# Substitutions in a nanobody designed against ApaG

The nanobody in this study covered a patch of the protein ApaG made of beta strands, neighboring loops and a bit of helix. The surface mixed aromatic and other nonpolar side chains with charged arginines and glutamates, and it included a glycine-rich loop with exposed backbone.

Target sequence: MYRAVTRQIEVLVEPEFLPERSSPEKQQFFWAYSITIVNGGPDSVQLKTRHWVITDGFGQQQEVRGEGVVGEQPVIGPGERYEYTSGVPLTTSSGFMTGSYQMVTEDGEAFDLAIPLFSLDSPDIRRTLN

Starting nanobody: QVQLQESGGGLVQAGGSLRLSCAASGRTFSINSMGWFRQAPGKEREFVATIFWFSGKTYYTDSVKGRFTISRDNAKNTVYLQMNSLKPDDTAVYYCAAAKDDSSGVARPETYDYWGQGTQVTVSS

Backbone model:
Amino acid sequence: MYRAVTRQIEVLVEPEFLPERSSPEKQQFFWAYSITIVNGGPDSVQLKTRHWVITDGFGQQQEVRGEGVVGEQPVIGPGERYEYTSGVPLTTSSGFMTGSYQMVTEDGEAFDLAIPLFSLDSPDIRRTLN
Amino acid sequence: QVQLQESGGGLVQAGGSLRLSCAASGRTFSINSMGWFRQAPGKEREFVATIFWFSGKTYYTDSVKGRFTISRDNAKNTVYLQMNSLKPDDTAVYYCAAAKDDSSGVARPETYDYWGQGTQVTVSS
């Protein structure tokens, strides 16, 4: 469980390696990541855009920018939470992700909600000599 | 590269049902959503329905809500469109589409990275 806080708004991330969708022999590794956004602040906020920075096991970075998440631009009221799950592929068996959501308050103020840096790890499938 | 193959189109009477299938092959592990668009003669391609692969969230254009159901079979990398209570206005070529993006712009064709060749659905009165 990874966590970051911005303006009393928590972002919780739980990544999970999906062996059934991965094919290590084809350099295909896949994770699900579950996001929970908890608004502990006094104002309603709306998620407008997302920005991801994804780093693979060789240190190569990709950026993803887009409107919303999973087909939505959710409004999260005070004391409310929003949860979603999405997926990310890598060609390496490890990497990490970080990023932000652009949020807008009821008054139209925009700010960035930090997403914690989180590792994408997979089980070691190499045999060990004993 | 992803290839999309539609099937299940045909001729059906008004009030009838059809089930469209779209099988994805190739580098499918990167797909986050799949959906359906349709294009009637002389009209722009219009959004019908989309399903997000991991969340299972579904979105429909208003004219098909309650009549069409999109679903997925993860093991077969296939999405289905169950079309019930068909009307002559549903006559169109139906295209399968797939996106790598989680975008909220599900009704915009530009959101989708891959397209099938289409299957004809004809609803007679």
């Amino acid at each position: 469980m990874y966590r970051a806080v911005t303006r009393q708004i928590e972002v919780l991330v739980e990544p999970e390696f999906l062996p059934e969708r991965s094919s290590p022999e084809k350099q295909q590794f896949f994770w699900a990541y579950s996001i929970t956004i908890v608004n502990g602040g006094p104002d309603s906020v709306q998620l407008k855009t997302r920005h991801w920075v994804i780093t693979d096991g060789f240190g190569q970075q990709q950026e993803v920018r887009g409107e919303g998440v999973v087909g939505e631009q959710p409004v999260i009221g005070p004391g409310e939470r929003y949860e979603y799950t999405s997926g990310v592929p890598l060609t390496t068996s490890s990497g990490f992700m970080t990023g932000s959501y652009q949020m807008v308050t009821e008054d139209g103020e925009a700010f960035d909600l930090a997403i914690p840096l989180f590792s994408l790890d997979s089980p070691d499938i190499r045999r060990t000599l004993n | 590269q992803v290839q999309l193959q539609e099937s299940g189109g045909g001729l059906v009477q008004a009030g009838g049902s059809l089930r469209l299938s779209c099988a994805a092959s190739g580098r499918t592990f990167s797909i986050n959503s799949m959906g359906w668009f349709r294009q009637a003669p002389g009209k722009e391609r219009e959004f019908v329905a989309t399903i997000f692969w991991f969340s299972g969230k579904t979105y429909y254009t208003d004219s098909v809500k309650g009549r069409f159901t999109i679903s997925r079979d993860n093991a077969k990398n296939t999405v289905y469109l169950q079309m019930n209570s068909l009307k002559p206005d549903d006559t169109a070529v139906y295209y399968c589409a797939a996106a790598k993006d989680d975008s909220s712009g599900v009704a915009r064709p530009e959101t989708y990275d891959y397209w099938g060749q289409g299957t004809q659905v004809t609803v007679s009165s």

Residues are numbered sequentially along each chain, not by an antibody scheme. Every structure and effect described here was predicted, and none comes from a binding experiment.

In the starting model, the binder's CDR1 backbone hydrogen-bonded to target R21. CDR2 rested on the strand around target S86 and on the loop from V70 to E72. CDR3 paired with that loop's backbone and formed salt bridges to target R50 and E67. A script chose the substitutions, and each variant was built on the current lead and compared with it.

Variant 1. N32L in CDR1 was computed to be strongly favorable. The asparagine had only grazed target S86 and G87, whereas leucine packed against target F30 and G87. A nonpolar side chain probably suited this aromatic neighborhood better, enough to outweigh small contact losses at binder F54 and D102. This variant became the current lead.

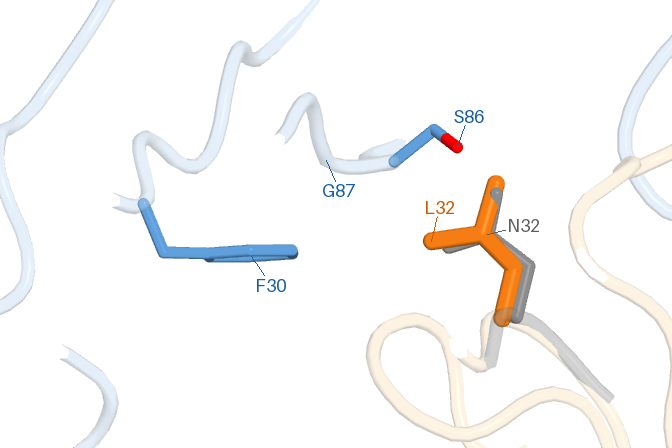
N32L beside target F30, S86 and G87, with the old side chain in gray, the new one in orange and target residues in blue. Dashes in these pictures mark polar contacts in a single prediction; the text counts only contacts that most of the models share.

Variant 2. S104A in CDR3 left predicted binding essentially unchanged. Alanine gave up the serine's side-chain hydrogen bond to the backbone of target E67, but kept the backbone pairing with E67 and the packing on G71 and E72. The hydroxyl appeared dispensable. The substitution was not carried forward.

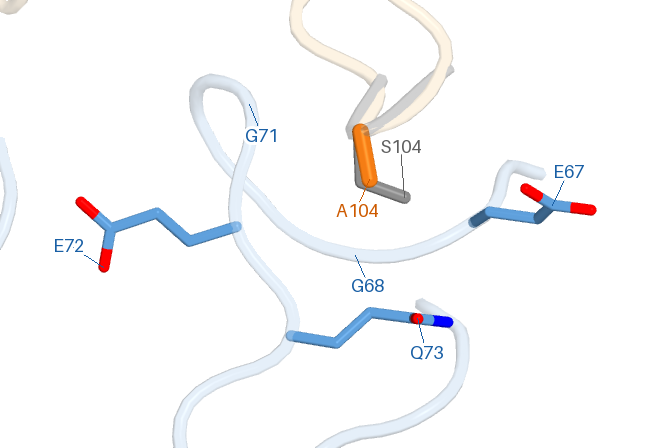
S104A with target E67, G68, G71, E72 and Q73.

Variant 3. S30G + L32N + D102E ranked worse. In CDR1, glycine loosened the contact with target P89, asparagine surrendered the leucine's packing on target F30, and the backbone hydrogen bonds to target R21 disappeared. In CDR3, glutamate preserved the aspartate's links to target R50 and S86. CDR1 was thus the likelier source of the loss, particularly as L32N reversed the earlier gain.

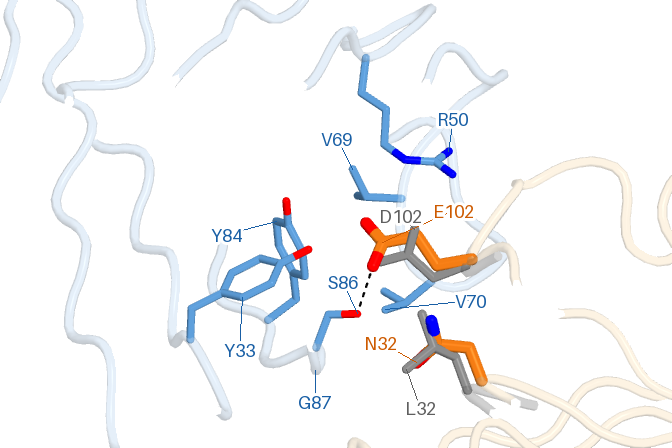
D102E and L32N with target residues including R50, V70, S86 and G87.

Variant 4. S30R + S103K scored far below the current lead. Binder S30 had sat against target P89, and S103 had hydrogen-bonded to the backbone of target E67 and G71. With long, positively charged side chains at both positions, the prediction found no reliable binding arrangement, so there were no new contacts to interpret and neither substitution could be singled out.

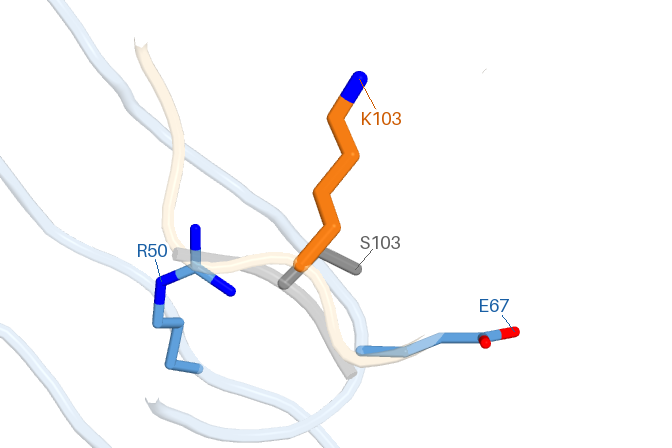
S103K with target R50 and E67.

Variant 5. With D102M in CDR3, predicted binding was sharply reduced. The aspartate had formed a salt bridge with target R50 and a hydrogen bond with target S86. Methionine kept the backbone pairing with target V70 and packed on V70 and S86, but made neither side-chain bond. Nonpolar contact was apparently a poor replacement for a carboxylate here.

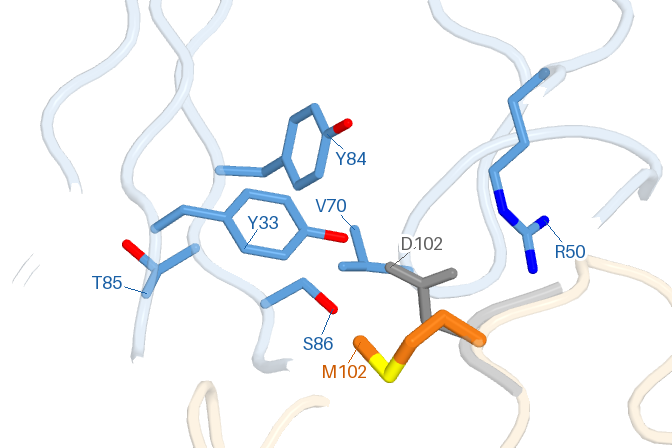
D102M with target residues including R50, V70 and S86.

Variant 6. F29Y + F52G + Y59G came out behind in the prediction. Tyrosine at binder position 29 made the same contacts as phenylalanine, with target R21, Q28 and P89. The glycines, however, removed the CDR2 rings that had covered target V70, G71 and E72, along with the hydrogen bonds from Y59. Uncovering that loop was the most plausible cause.

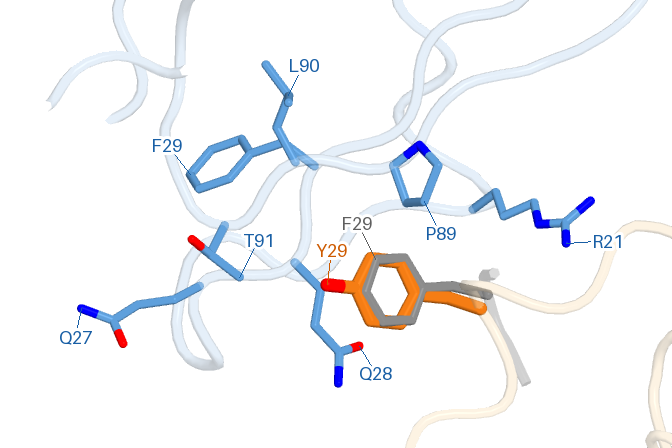
F29Y with target residues including R21, Q28 and P89.

Variant 7. F52D in CDR2 was computed to be strongly unfavorable. Phenylalanine had lain against target V70 and G71, while aspartate only brushed V70 and T85. Binder K57 also lost its contact with V70. The substitution probably cost nonpolar packing while placing a charge where it had no partner.

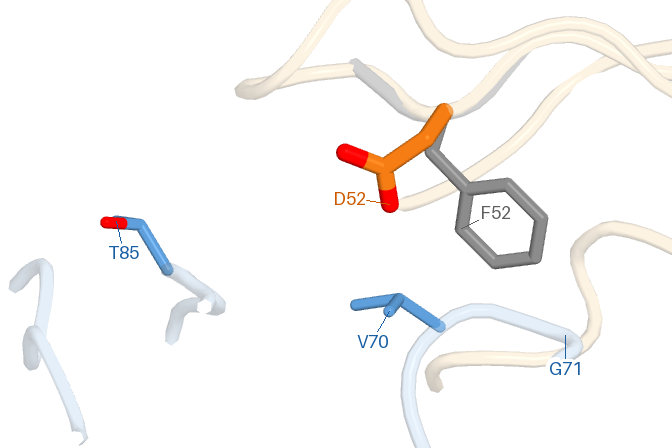
F52D with target V70, G71 and T85.

Variant 8. F29Y + F52G ranked worse than the current lead. The tyrosine again reproduced the phenylalanine's contacts, and G52 made no lasting contact with the target. Because binder Y59 was intact this time, its removal was not required for a loss. Suspicion fell on the missing ring over target V70 and G71, although F52G was not tested alone.

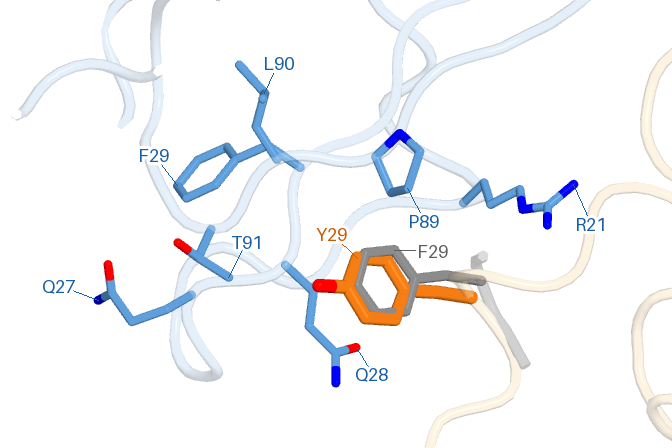
F29Y near target R21, Q28, P89 and their neighbors.

Variant 9. D102E scored about level with the current lead. Glutamate retained the salt bridge to target R50, the hydrogen bond to S86 and the backbone pairing with V70. Set beside D102M, this suggested that the acidic group mattered more than its exact reach. It also supported blaming the CDR1 substitutions in variant 3. The lead kept its aspartate.

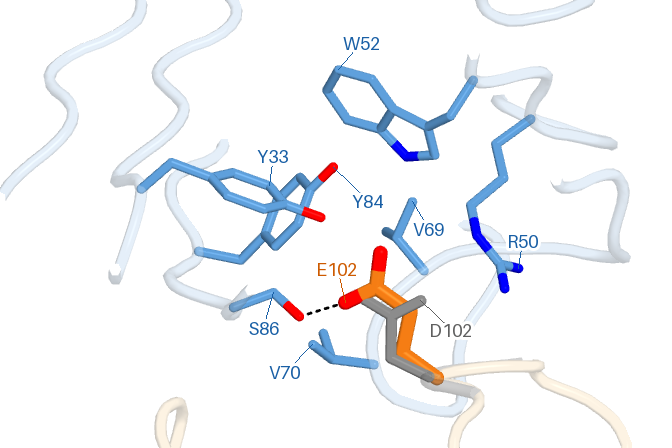
D102E with target residues including R50, V69, V70 and S86.

Variant 10. D101V in CDR3 reduced predicted binding. The aspartate's salt bridge to target R50 gave way to glancing contacts with R50 and V64, and neighboring binder D102 lost its backbone pairing with target V70. The acid may have both complemented the arginine and helped position the loop.

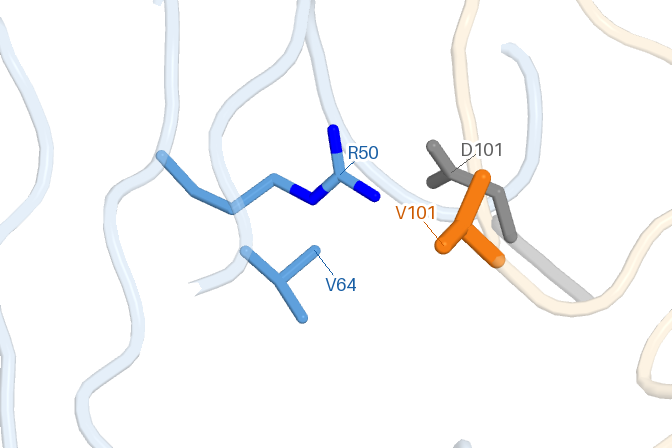
D101V with target R50 and V64.

Variant 11. S104A + G105K came out ahead in the prediction. Alanine kept the backbone pairing with target E67 and packed along G71, E72 and Q73. Binder G105 had made no persistent contact, but lysine lay against target E67 and formed a salt bridge with it. Since S104A alone had been neutral, the lysine probably supplied the gain. Binder D102 lost its salt bridge to target R50 but kept its hydrogen bond to S86, so that bridge was evidently not essential. Both substitutions entered the current lead.

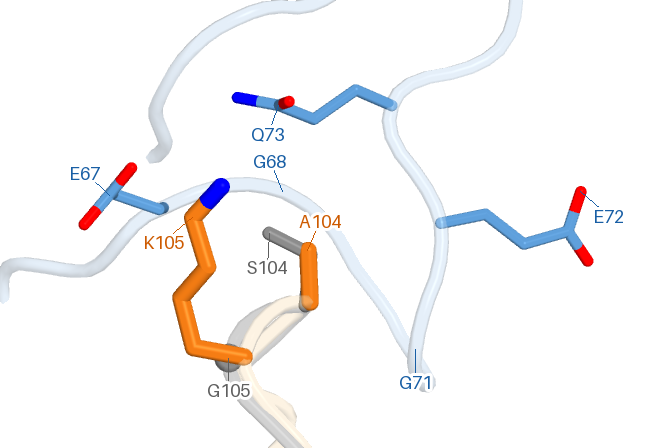
S104A and G105K with target E67, G68, G71, E72 and Q73.

Variant 12. S30Q + S103W + A104G ranked far worse. Glutamine in CDR1 made only faint contact with target P89 and R21. In CDR3, tryptophan rested on target G66 without the serine's backbone pairing to G71, and glycine lost the alanine's packing on target G71 through Q73. Binder R108 also let go of target E67. A poorly seated CDR3 was a reasonable explanation, but the three effects could not be separated.

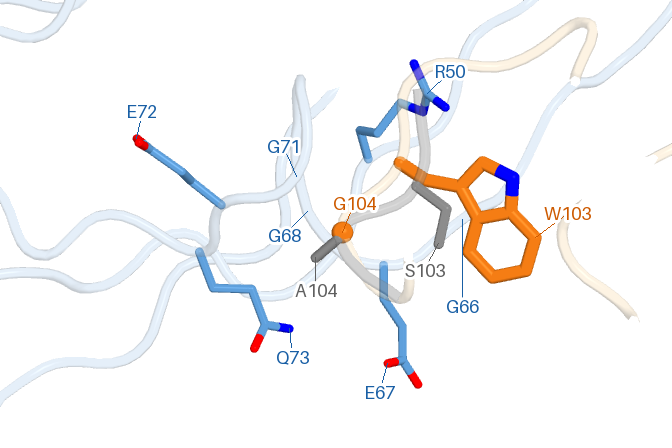
A104G and S103W with target residues including G66, E67, G71 and E72.

Variant 13. F52L was computed to be unfavorable. Leucine still touched target V70 but no longer covered G71, and binder T28 and F54 lost their contacts with target R21. Together with the glycine and aspartate variants, this suggested that nonpolar character was not enough. A broad, flat ring seemed to fit best against the glycine-containing loop.

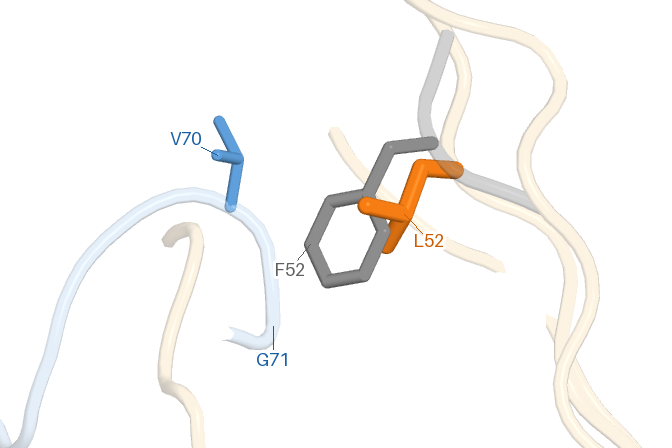
F52L with target V70 and G71.

Variant 14. W53L in CDR2 improved predicted binding. Tryptophan and leucine both made only marginal contact with target R21, while binder D102 lost a backbone bond to target G71 and R108 lost its salt bridge to target E67. The contacts did not explain the gain. L53 was carried forward in the current lead.

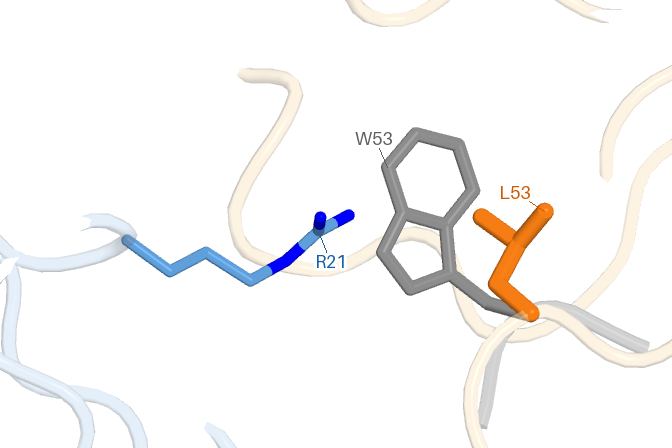
W53L with target R21.

Variant 15. T28Y + D101M scored below the current lead. Position 28 in CDR1 kept its backbone hydrogen bond to target R21. Methionine exchanged the salt bridge with target R50 for packing on V64, and binder D102 again lost its pairing with target V70. The resemblance to D101V pointed to the missing acid, though a contribution from T28Y could not be excluded.

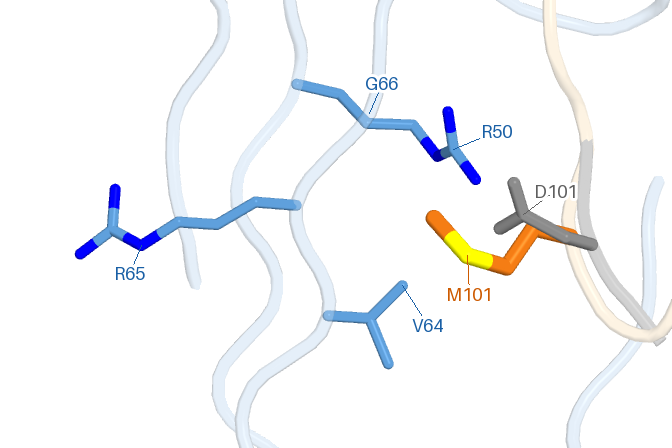
D101M with target R50, V64, R65 and G66.

Variant 16. S103Y in CDR3 came out far behind in the prediction. Tyrosine kept the serine's backbone pairing with target G71 and added packing on R50 and G66, while binder Y59 lost its packing on target V70. These contacts hardly accounted for so large a drop. Still, lysine and tryptophan here had also appeared in much poorer variants, suggesting that the site accommodated bulk badly.

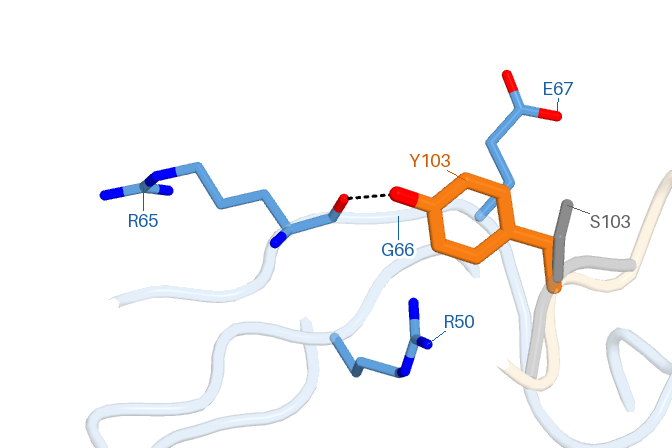
S103Y with target R50, R65, G66 and E67.

Variant 17. S30I + F54L + K100T ranked better. Isoleucine in CDR1 packed on target P89, as serine had, but offered a larger nonpolar surface. Leucine in CDR2 gave up target L18 and R21, kept F30, T85 and S86, and reached A32. Neither lysine nor threonine at CDR3 position 100 engaged the target steadily. Salt bridges from binder D102 to target R50 and from R108 to target E67 returned. A better overall fit was plausible, but no single substitution could take the credit, and all three were kept.

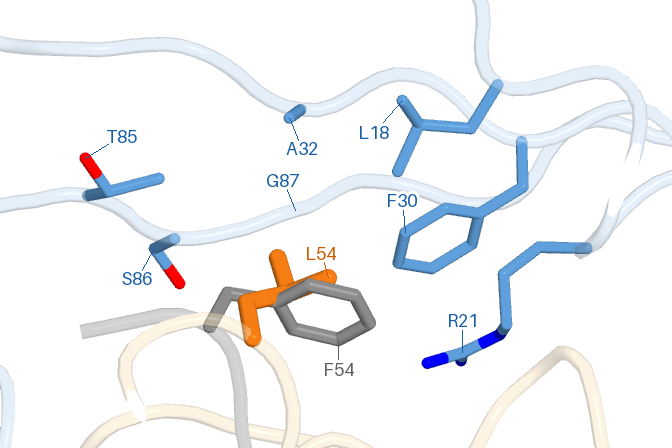
F54L with target residues including L18, R21, F30, A32, T85 and S86.

That variant was the best design overall. It carried S30I + N32L + W53L + F54L + K100T + S104A + G105K, ranked far better than the starting nanobody, and had a confidently predicted interface.

Final nanobody: QVQLQESGGGLVQAGGSLRLSCAASGRTFIILSMGWFRQAPGKEREFVATIFLLSGKTYYTDSVKGRFTISRDNAKNTVYLQMNSLKPDDTAVYYCAAATDDSAKVARPETYDYWGQGTQVTVSS

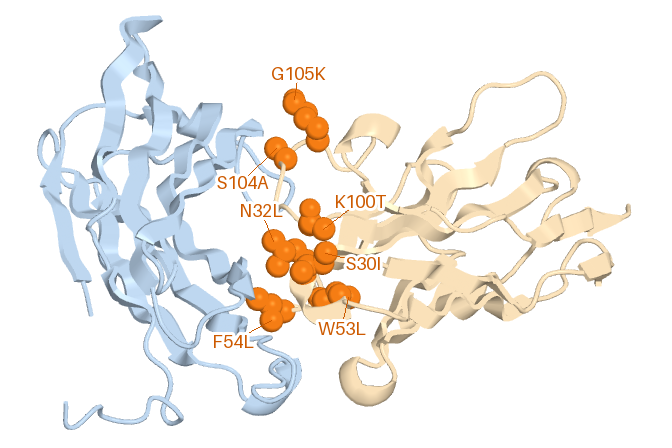
The final complex, with the target in pale blue, the binder in pale orange and side chains that differ from the start as orange spheres.

On the strand side of this ApaG surface, the predictions favored nonpolar packing. The clearest case was leucine at binder position 32, against target F30 and G87. Binder F29, I30 and L54 covered the adjoining surface from target P89 to T85, while the CDR1 backbone held target R21. Over the target loop from V70 to E72, the predictions favored phenylalanine at binder position 52, accompanied by the packing and hydrogen bonds of Y59 and the salt bridge of K57.

In CDR3, they favored aspartate at position 101 facing target R50, and either acid at 102 within reach of target R50 and S86. Small residues at 103 and 104 paired their backbones with the target loop, and lysine at 105 joined R108 in complementing target E67. The changes to avoid, according to the predictions, were replacing the ring at 52 with a smaller or charged side chain, trading either CDR3 acid for a nonpolar residue, and putting bulk at 103.